Student: How does a small protein grip a site that mixes exposed strand backbone, greasy side chains and charges of both signs? The target is a molecular chaperone from Acinetobacter, possibly one domain of it.

Target sequence: MATDRESQFWINIQEIPPKPEVENTLQLAVRSKIKLFYRPKSVELELSDAVKQLRWYVEGNTLKLENKSPLFVTIGDLKLNNETQPVANMNHDMVAPFKTIDVLKNLPKNLSSISYTYINEYGGNTSMPAVALK

Starting minibinder: GRTVLSISPDGDRVRIMAERGKVKLELQGIDIEVEIERDFVKVEINGVVRRFPNPYREPFISPEGIKVIITRNN

Folding the sequences together gives this model.
């Protein structure tokens, strides 16, 4: 487990209910998907500071997000230009420490800015200032 | 909604995000089991079970020094 960055794990839990006493009863396994983040104490950065180390840019028809921080950052809502409706489907919404993701593909030709939220440490959305794209 | 359980032993931070489910973990030799449900969160620390409303307004600090924060967002 790395000590210079946050780690993320998916925990898939399959729970099988106790056997029913009634014959011919179908028993369905319940799957739970749990996201776990581990931040070592050696990583002395808060998520609000990590978000300031994001870099948004356009490459071809793709909106990219580079994360120069040691924390995972998840985008909540993403809005293009001055649109009031968030994008319905992002290609990827979580960027690992020190990685770049493709957030949107097949961008409109007139994209000049975005606004977005990130998922804060309490699971809520925190709005970030609009980003001008050049 | 999404429940976020934050556990902070001795400067490390673990965040567990789920709608529901169970997780078993060991932090610094301390056994922790968490059960997240819509209306409650159950936390077992070294065999001692505690139940909290989901969400719970105040941080809980166990005798072992484990800080637990329970929030929920839609």
């Amino acid at each position: 487990m790395a000590t210079d960055r946050e780690s993320q794990f998916w925990i898939n839990i399959q729970e099988i209910p106790p056997k029913p006493e009634v014959e011919n009863t179908l028993q369905l396994a319940v799957r739970s998907k749990i996201k776990l983040f581990y931040r070592p104490k050696s990583v002395e950065l808060e998520l609000s500071d990590a978000v300031k180390q994001l870099r948004w840019y356009v490459e071809g028809n793709t909106l990219k997000l580079e994360n120069k921080s040691p924390l995972f950052v998840t985008i909540g809502d993403l809005k293009l230009n001055n649109e009031t409706q968030p994008v319905a489907n992002m290609n990827h919404d979580m960027v690992a420490p020190f990685k770049t993701i493709d957030v949107l593909k097949n961008l409109p030709k007139n994209l000049s800015s975005i606004s977005y939220t990130y998922i804060n440490e309490y699971g809520g959305n925190t709005s970030m200032p609009a980003v001008a794209l050049k | 909604g999404r429940t976020v359980l934050s556990i902070s032993p001795d400067g490390d931070r673990v965040r567990i995000m789920a709608e529901r489910g169970k997780v078993k973990l060991e932090l610094q030799g301390i056994d922790i089991e968490v059960e997240i449900e819509r209306d409650f969160v159950k936390v077992e620390i070294n065999g001692v079970v505690r139940r909290f409303p989901n969400p719970y307004r105040e941080p809980f600090i166990s005798p072992e020094g484990i800080k637990v924060i329970i929030t929920r967002n839609n």

Tutor: Initially, binder strand 2 forms backbone hydrogen bonds with target Lys35, Phe37 and Arg39. All structures and binding changes here are computed predictions, not measurements.

Student: What happens in the first round, with binder Asp10 to Tyr and Ile16 to Trp?

Tutor: The variant is expected to be a much weaker binder. Loop residue Asp10 had a salt bridge with target Lys41, and Ile16 on strand 2 rested against target Leu36. No reliable binding arrangement emerges now; lost charge or added bulk could be responsible.

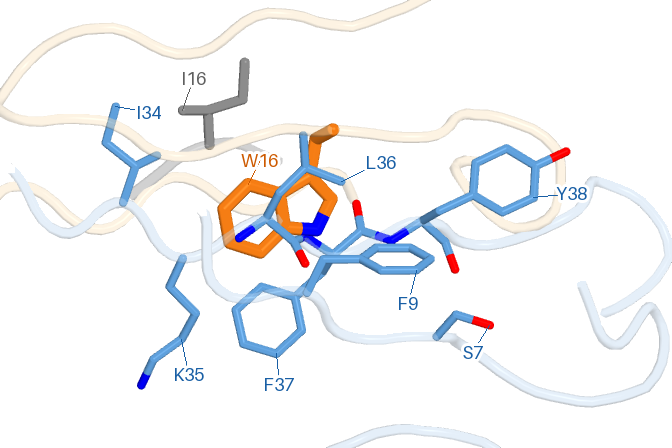
Ile16 to Trp overlaid on the earlier pose, with the old side chain gray, the new orange, and target residues including Leu36 blue. Dashes in these pictures mark polar contacts in a single prediction; only those that persist from model to model count as bonds in the text.

Student: And Asp10 to Ile, Arg15 to Ser and Val23 to Phe?

Tutor: That comes out far behind in the prediction, with its placement uncertain. It removes the charges that paired with target Lys41 and Glu6, and enlarges a strand 3 side chain that lay against target Ile11 and Ile34.

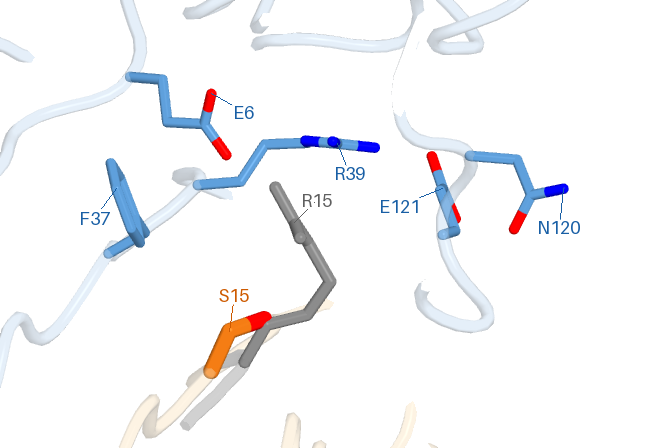
Arg15 to Ser, near target Glu6, Phe37 and Glu121.

Student: What about Arg15 to Val alone?

Tutor: Much weaker binding is expected. Arg15, on strand 2, bridged to target Glu6 and lay against target Phe37 and Glu121. Valine suits strands, yet no dependable complex appears, suggesting that this position needs reach, positive charge or both.

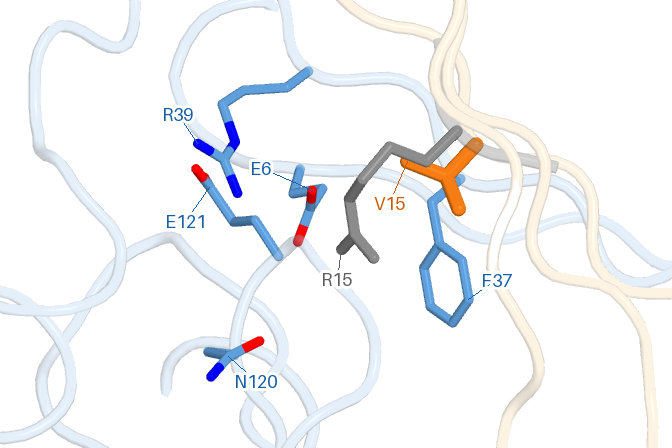
Arg15 to Val, near target Glu6, Phe37 and Glu121.

Student: How does Lys24 to Pro fare?

Tutor: It comes out behind in the prediction. Lys24 had no lasting target contact, but the variant's docking is unclear. Proline lacks a backbone hydrogen bond donor and may disturb strand 3.

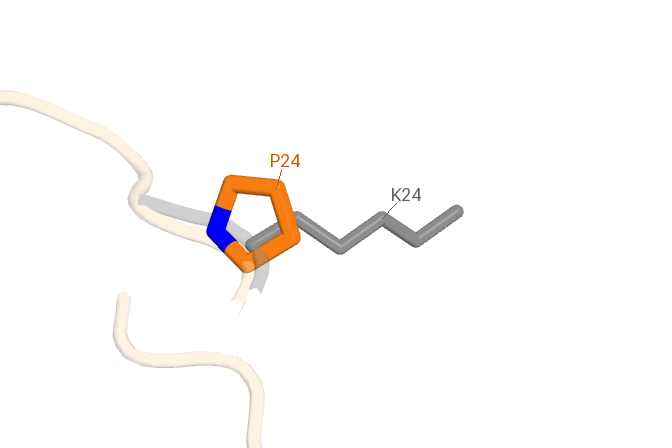
Lys24 to Pro, with no target residue nearby.

Student: Next, Arg15 to Glu, Met17 to Thr and Thr71 to Ile?

Tutor: This is expected to bind far more weakly, and its position is unresolved. The charge reverses beside target Glu6 and Glu121, the methionine against target Phe37 goes, and strand 8 loses the threonine that hydrogen-bonded to target Tyr122's backbone. Any of these could hurt.

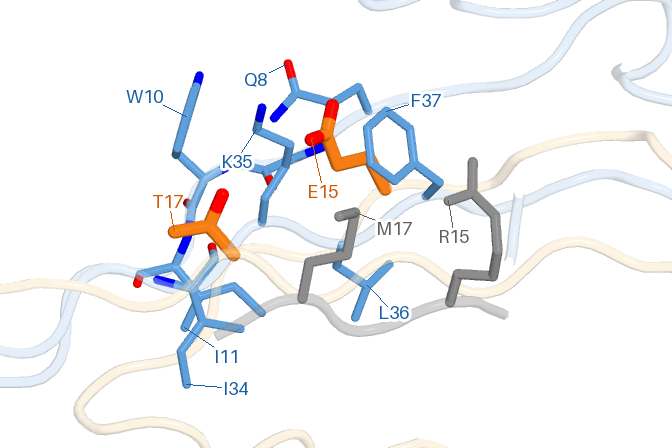
Arg15 to Glu and Met17 to Thr overlaid on the earlier pose, with target Lys35, Leu36 and Phe37.

Student: And Asp12 to Tyr, Arg15 to Gln and Arg20 to Glu?

Tutor: They fall far behind in the prediction, leaving no trustworthy complex. In the binder's loops, Asp12 hydrogen-bonded to target Tyr38 and the backbone of target Lys41, while Arg20 only grazed the surface. Losing Arg15 might suffice to explain this.

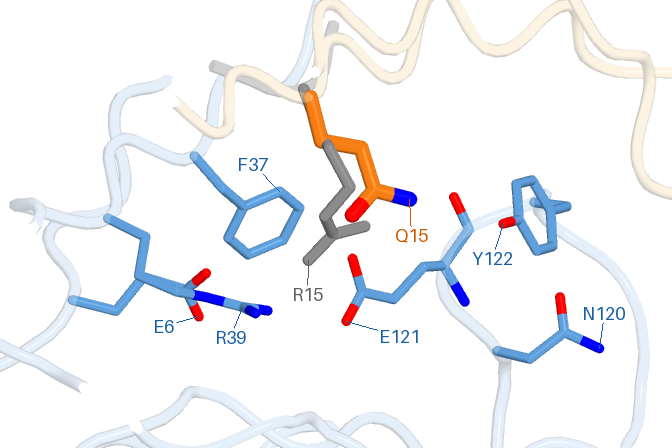
Arg15 to Gln overlaid on the earlier pose, near target Glu6, Phe37 and Glu121.

Student: What do Val4 to Thr and Arg13 to Trp do?

Tutor: They give a much weaker predicted binder with no settled placement. Val4 on strand 1 touched target Tyr122 and Gly123; Arg13 on strand 2 paired with target Glu46 and Glu121. Tryptophan cannot make those salt bridges, though threonine's polarity may also cost something.

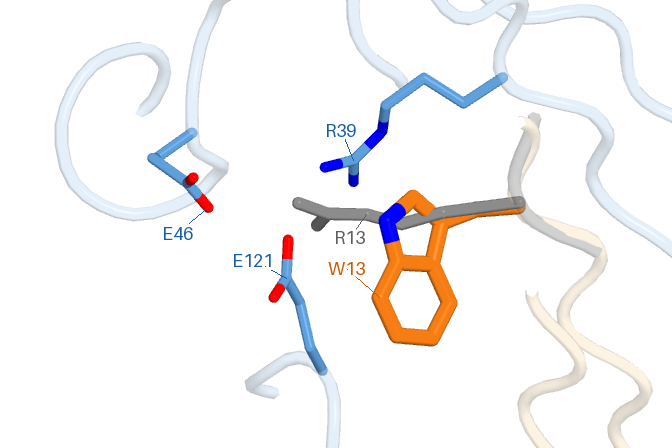
Arg13 to Trp, near target Arg39, Glu46 and Glu121.

Student: How about Met17 to Lys and Val23 to Ile?

Tutor: The pair comes out far behind in the prediction, and the new contacts are uncertain. Replacing methionine against target Phe37 with lysine may bring repulsion from target Lys35, while isoleucine could crowd target Ile11 and Ile34.

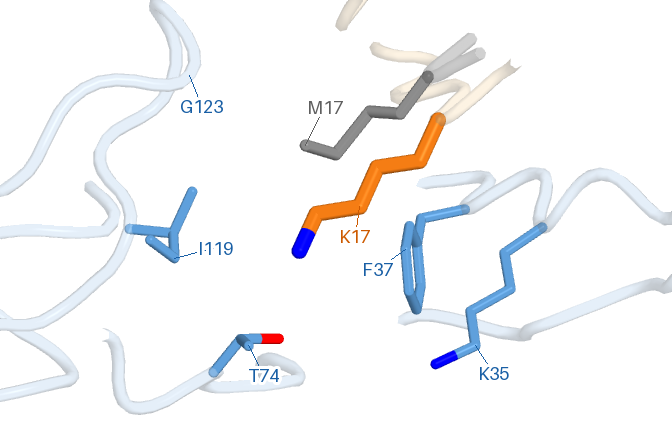
Met17 to Lys, near target Lys35 and Phe37.

Student: And Arg15 to Trp, Ala18 to Trp and Lys22 to Met?

Tutor: Much weaker binding is expected, so the start remains the running best. Ala18 on strand 2 sat against target Ile34, which Lys22 on strand 3 only brushed. Without a credible complex, crowding there and the loss of Arg15's salt bridge are only plausible explanations.

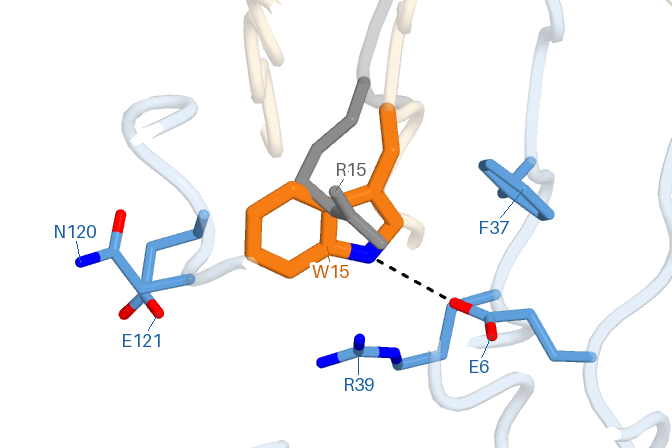
Arg15 to Trp, near target Glu6, Phe37 and Glu121.

Student: What about Ser8 to Phe, Glu19 to Asp and Arg50 to Tyr?

Tutor: This comes out ahead in the prediction and becomes the running best. These positions, two in loops and one on strand 6, make no consistent target contact before or after. Elsewhere, binder Arg15 switches its salt bridge from target Glu6 to Glu121, which binder Arg13 now leans against. Binder Leu25 meets target Leu36, and binder Val23 leaves target Ile34. The benefit seems indirect and cannot be assigned to one substitution.

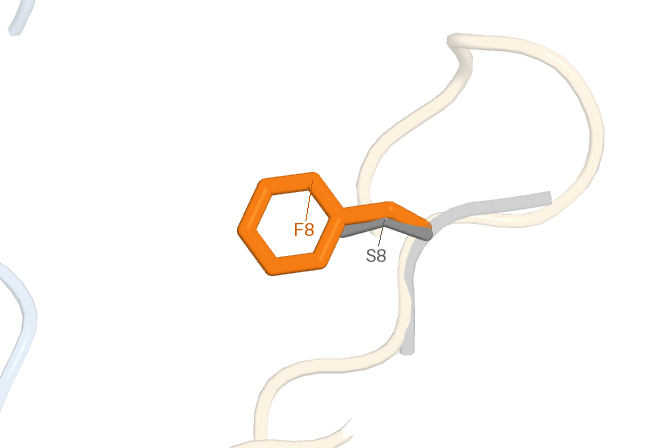
Ser8 to Phe, with no target residue nearby.

Student: On that background, Arg2 to Asn, Arg13 to Ser and Arg15 to Gln?

Tutor: The prediction puts it far behind, with no clear docking. Removing Arg2 from strand 1 might ease repulsion from target Lys35, but giving up the other arginines' salt bridges with target Glu121 probably outweighs that.

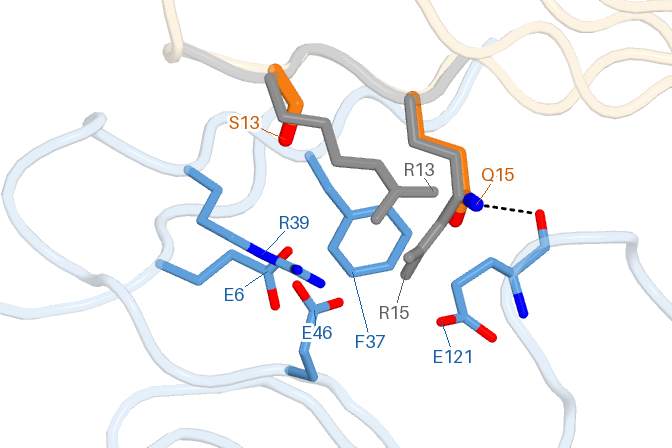
Arg15 to Gln and Arg13 to Ser, near target Phe37, Arg39 and Glu121.

Student: How does Glu26 to His fare?

Tutor: It is expected to be a stronger binder and is carried forward. Neither side chain at this strand 3 position steadily touches the target, so contacts do not explain the gain.

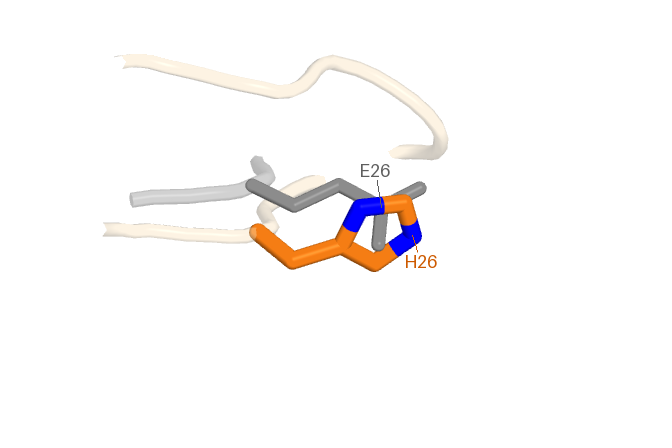
Glu26 to His, with no target residue nearby.

Student: And binder Arg38 to Tyr with Pro53 to Glu?

Tutor: They come out ahead in the prediction, and both are kept. Neither loop position engages the target, before or after. The hydrogen bond to target Tyr122's backbone passes from binder Thr71 to Asn73, which leaves the cause unclear.

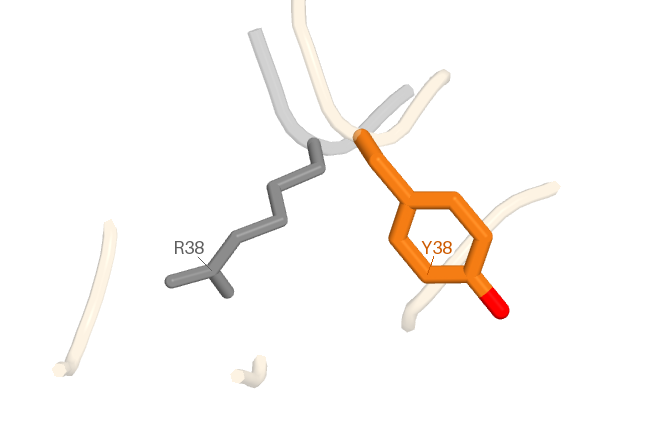
Binder Arg38 to Tyr, with no target residue nearby.

Student: What happens with Ala18 to Trp, Arg20 to Trp and Asn73 to Ala?

Tutor: This is expected to bind much more weakly than the running best. Trp18 only skims target Ile34, where alanine fitted closely, and position 20 stays peripheral. Ala73 touches target Gly123 but loses the hydrogen bond to target Tyr122. The binder shifts, perhaps to accommodate the bulk. Despite some new hydrophobic contacts, it loses the links from its Arg15, Met17 and Leu27 to target Glu121 (the salt bridge), Lys35 and Tyr38, respectively.

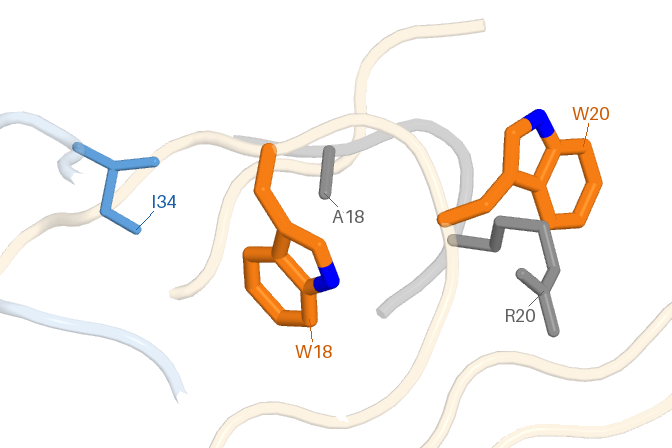
Arg20 to Trp and Ala18 to Trp, with the old binder overlaid on the new pose and target Ile34 drawn.

Student: And Arg15 to Lys, Arg20 to Leu and Leu27 to Ile?

Tutor: This round comes out ahead in the prediction, and all three are kept. Lys15 no longer lies against target Glu121 but retains that salt bridge and the contacts with target Phe37. Unlike the other replacements here, it preserves a long, positive side chain, which may be why it is tolerated. Leu20 remains marginal, and Ile27 on strand 3 meets target Tyr38 as leucine did. The source of the gain is not isolated.

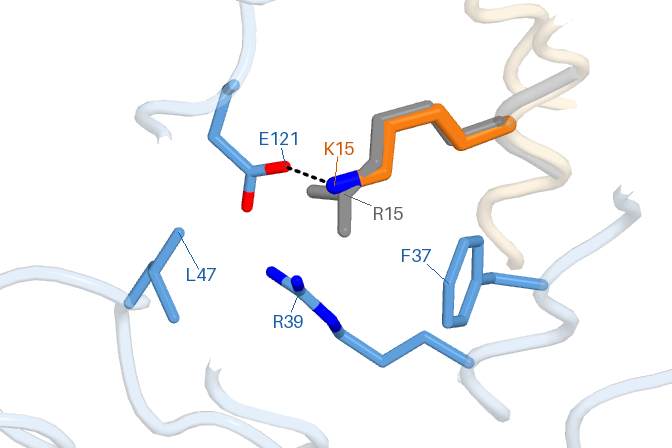
Arg15 to Lys, near target Phe37, Arg39 and Glu121.

Student: What about Asp10 to Glu, Asp12 to His and Ala18 to Gly?

Tutor: A far weaker binder is expected, with no reliable placement. Glutamate keeps the charge but changes the reach toward target Lys41, histidine may disrupt Asp12's hydrogen bonds to target Tyr38 and Lys41, and glycine removes the methyl against target Ile34.

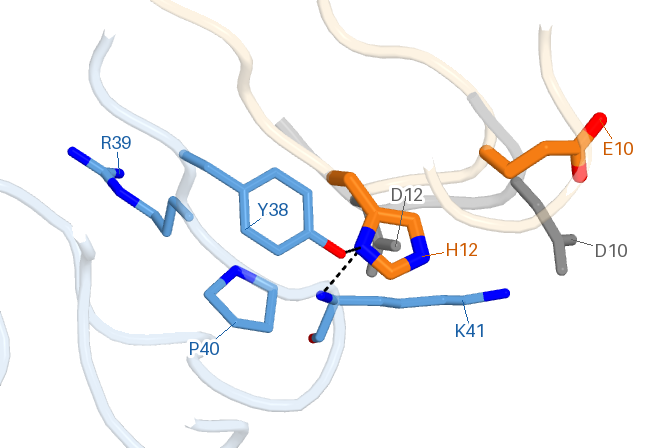
Asp12 to His and Asp10 to Glu, near target Tyr38, Pro40 and Lys41.

Student: Which design is best overall?

Tutor: The one combining Ser8 to Phe, Arg15 to Lys, Glu19 to Asp, Arg20 to Leu, Glu26 to His, Leu27 to Ile, Arg38 to Tyr, Arg50 to Tyr and Pro53 to Glu. It is expected to be a much stronger binder than the start, and its interface is confidently modelled.

Final sequence: GRTVLSIFPDGDRVKIMADLGKVKLHIQGIDIEVEIEYDFVKVEINGVVYRFENPYREPFISPEGIKVIITRNN

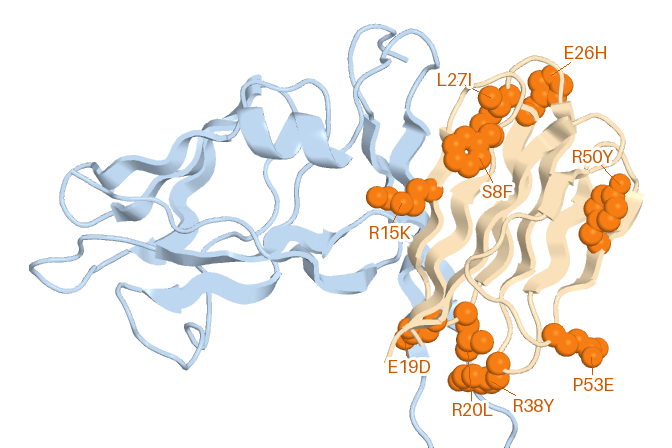
The final complex, with the target pale blue, the binder pale orange and the substituted side chains as orange spheres.

Student: So what does this target want?

Tutor: The predictions favor a strand whose positions 13, 15 and 17 pair with the backbone of target Arg39, Phe37 and Lys35. Long, positive side chains at 13 and 15 reach target Glu121, with the clearest evidence at 15. Aspartates at binder 10 and 12 hold target Lys41 and Tyr38. Modest hydrophobic side chains at binder 14, 16, 18, 23, 25 and 27 cover target Ile11, Ile34, Leu36 and Tyr38, while binder Val4, Arg57, Ile69, Thr71 and Asn73 surround target Tyr122.

The predictions disfavor neutral or acidic residues at binder 15 and proline at 24. Tryptophan at 13, 16 or 18, and replacing the aspartates or Met17, also look risky, though that evidence comes only from combined substitutions.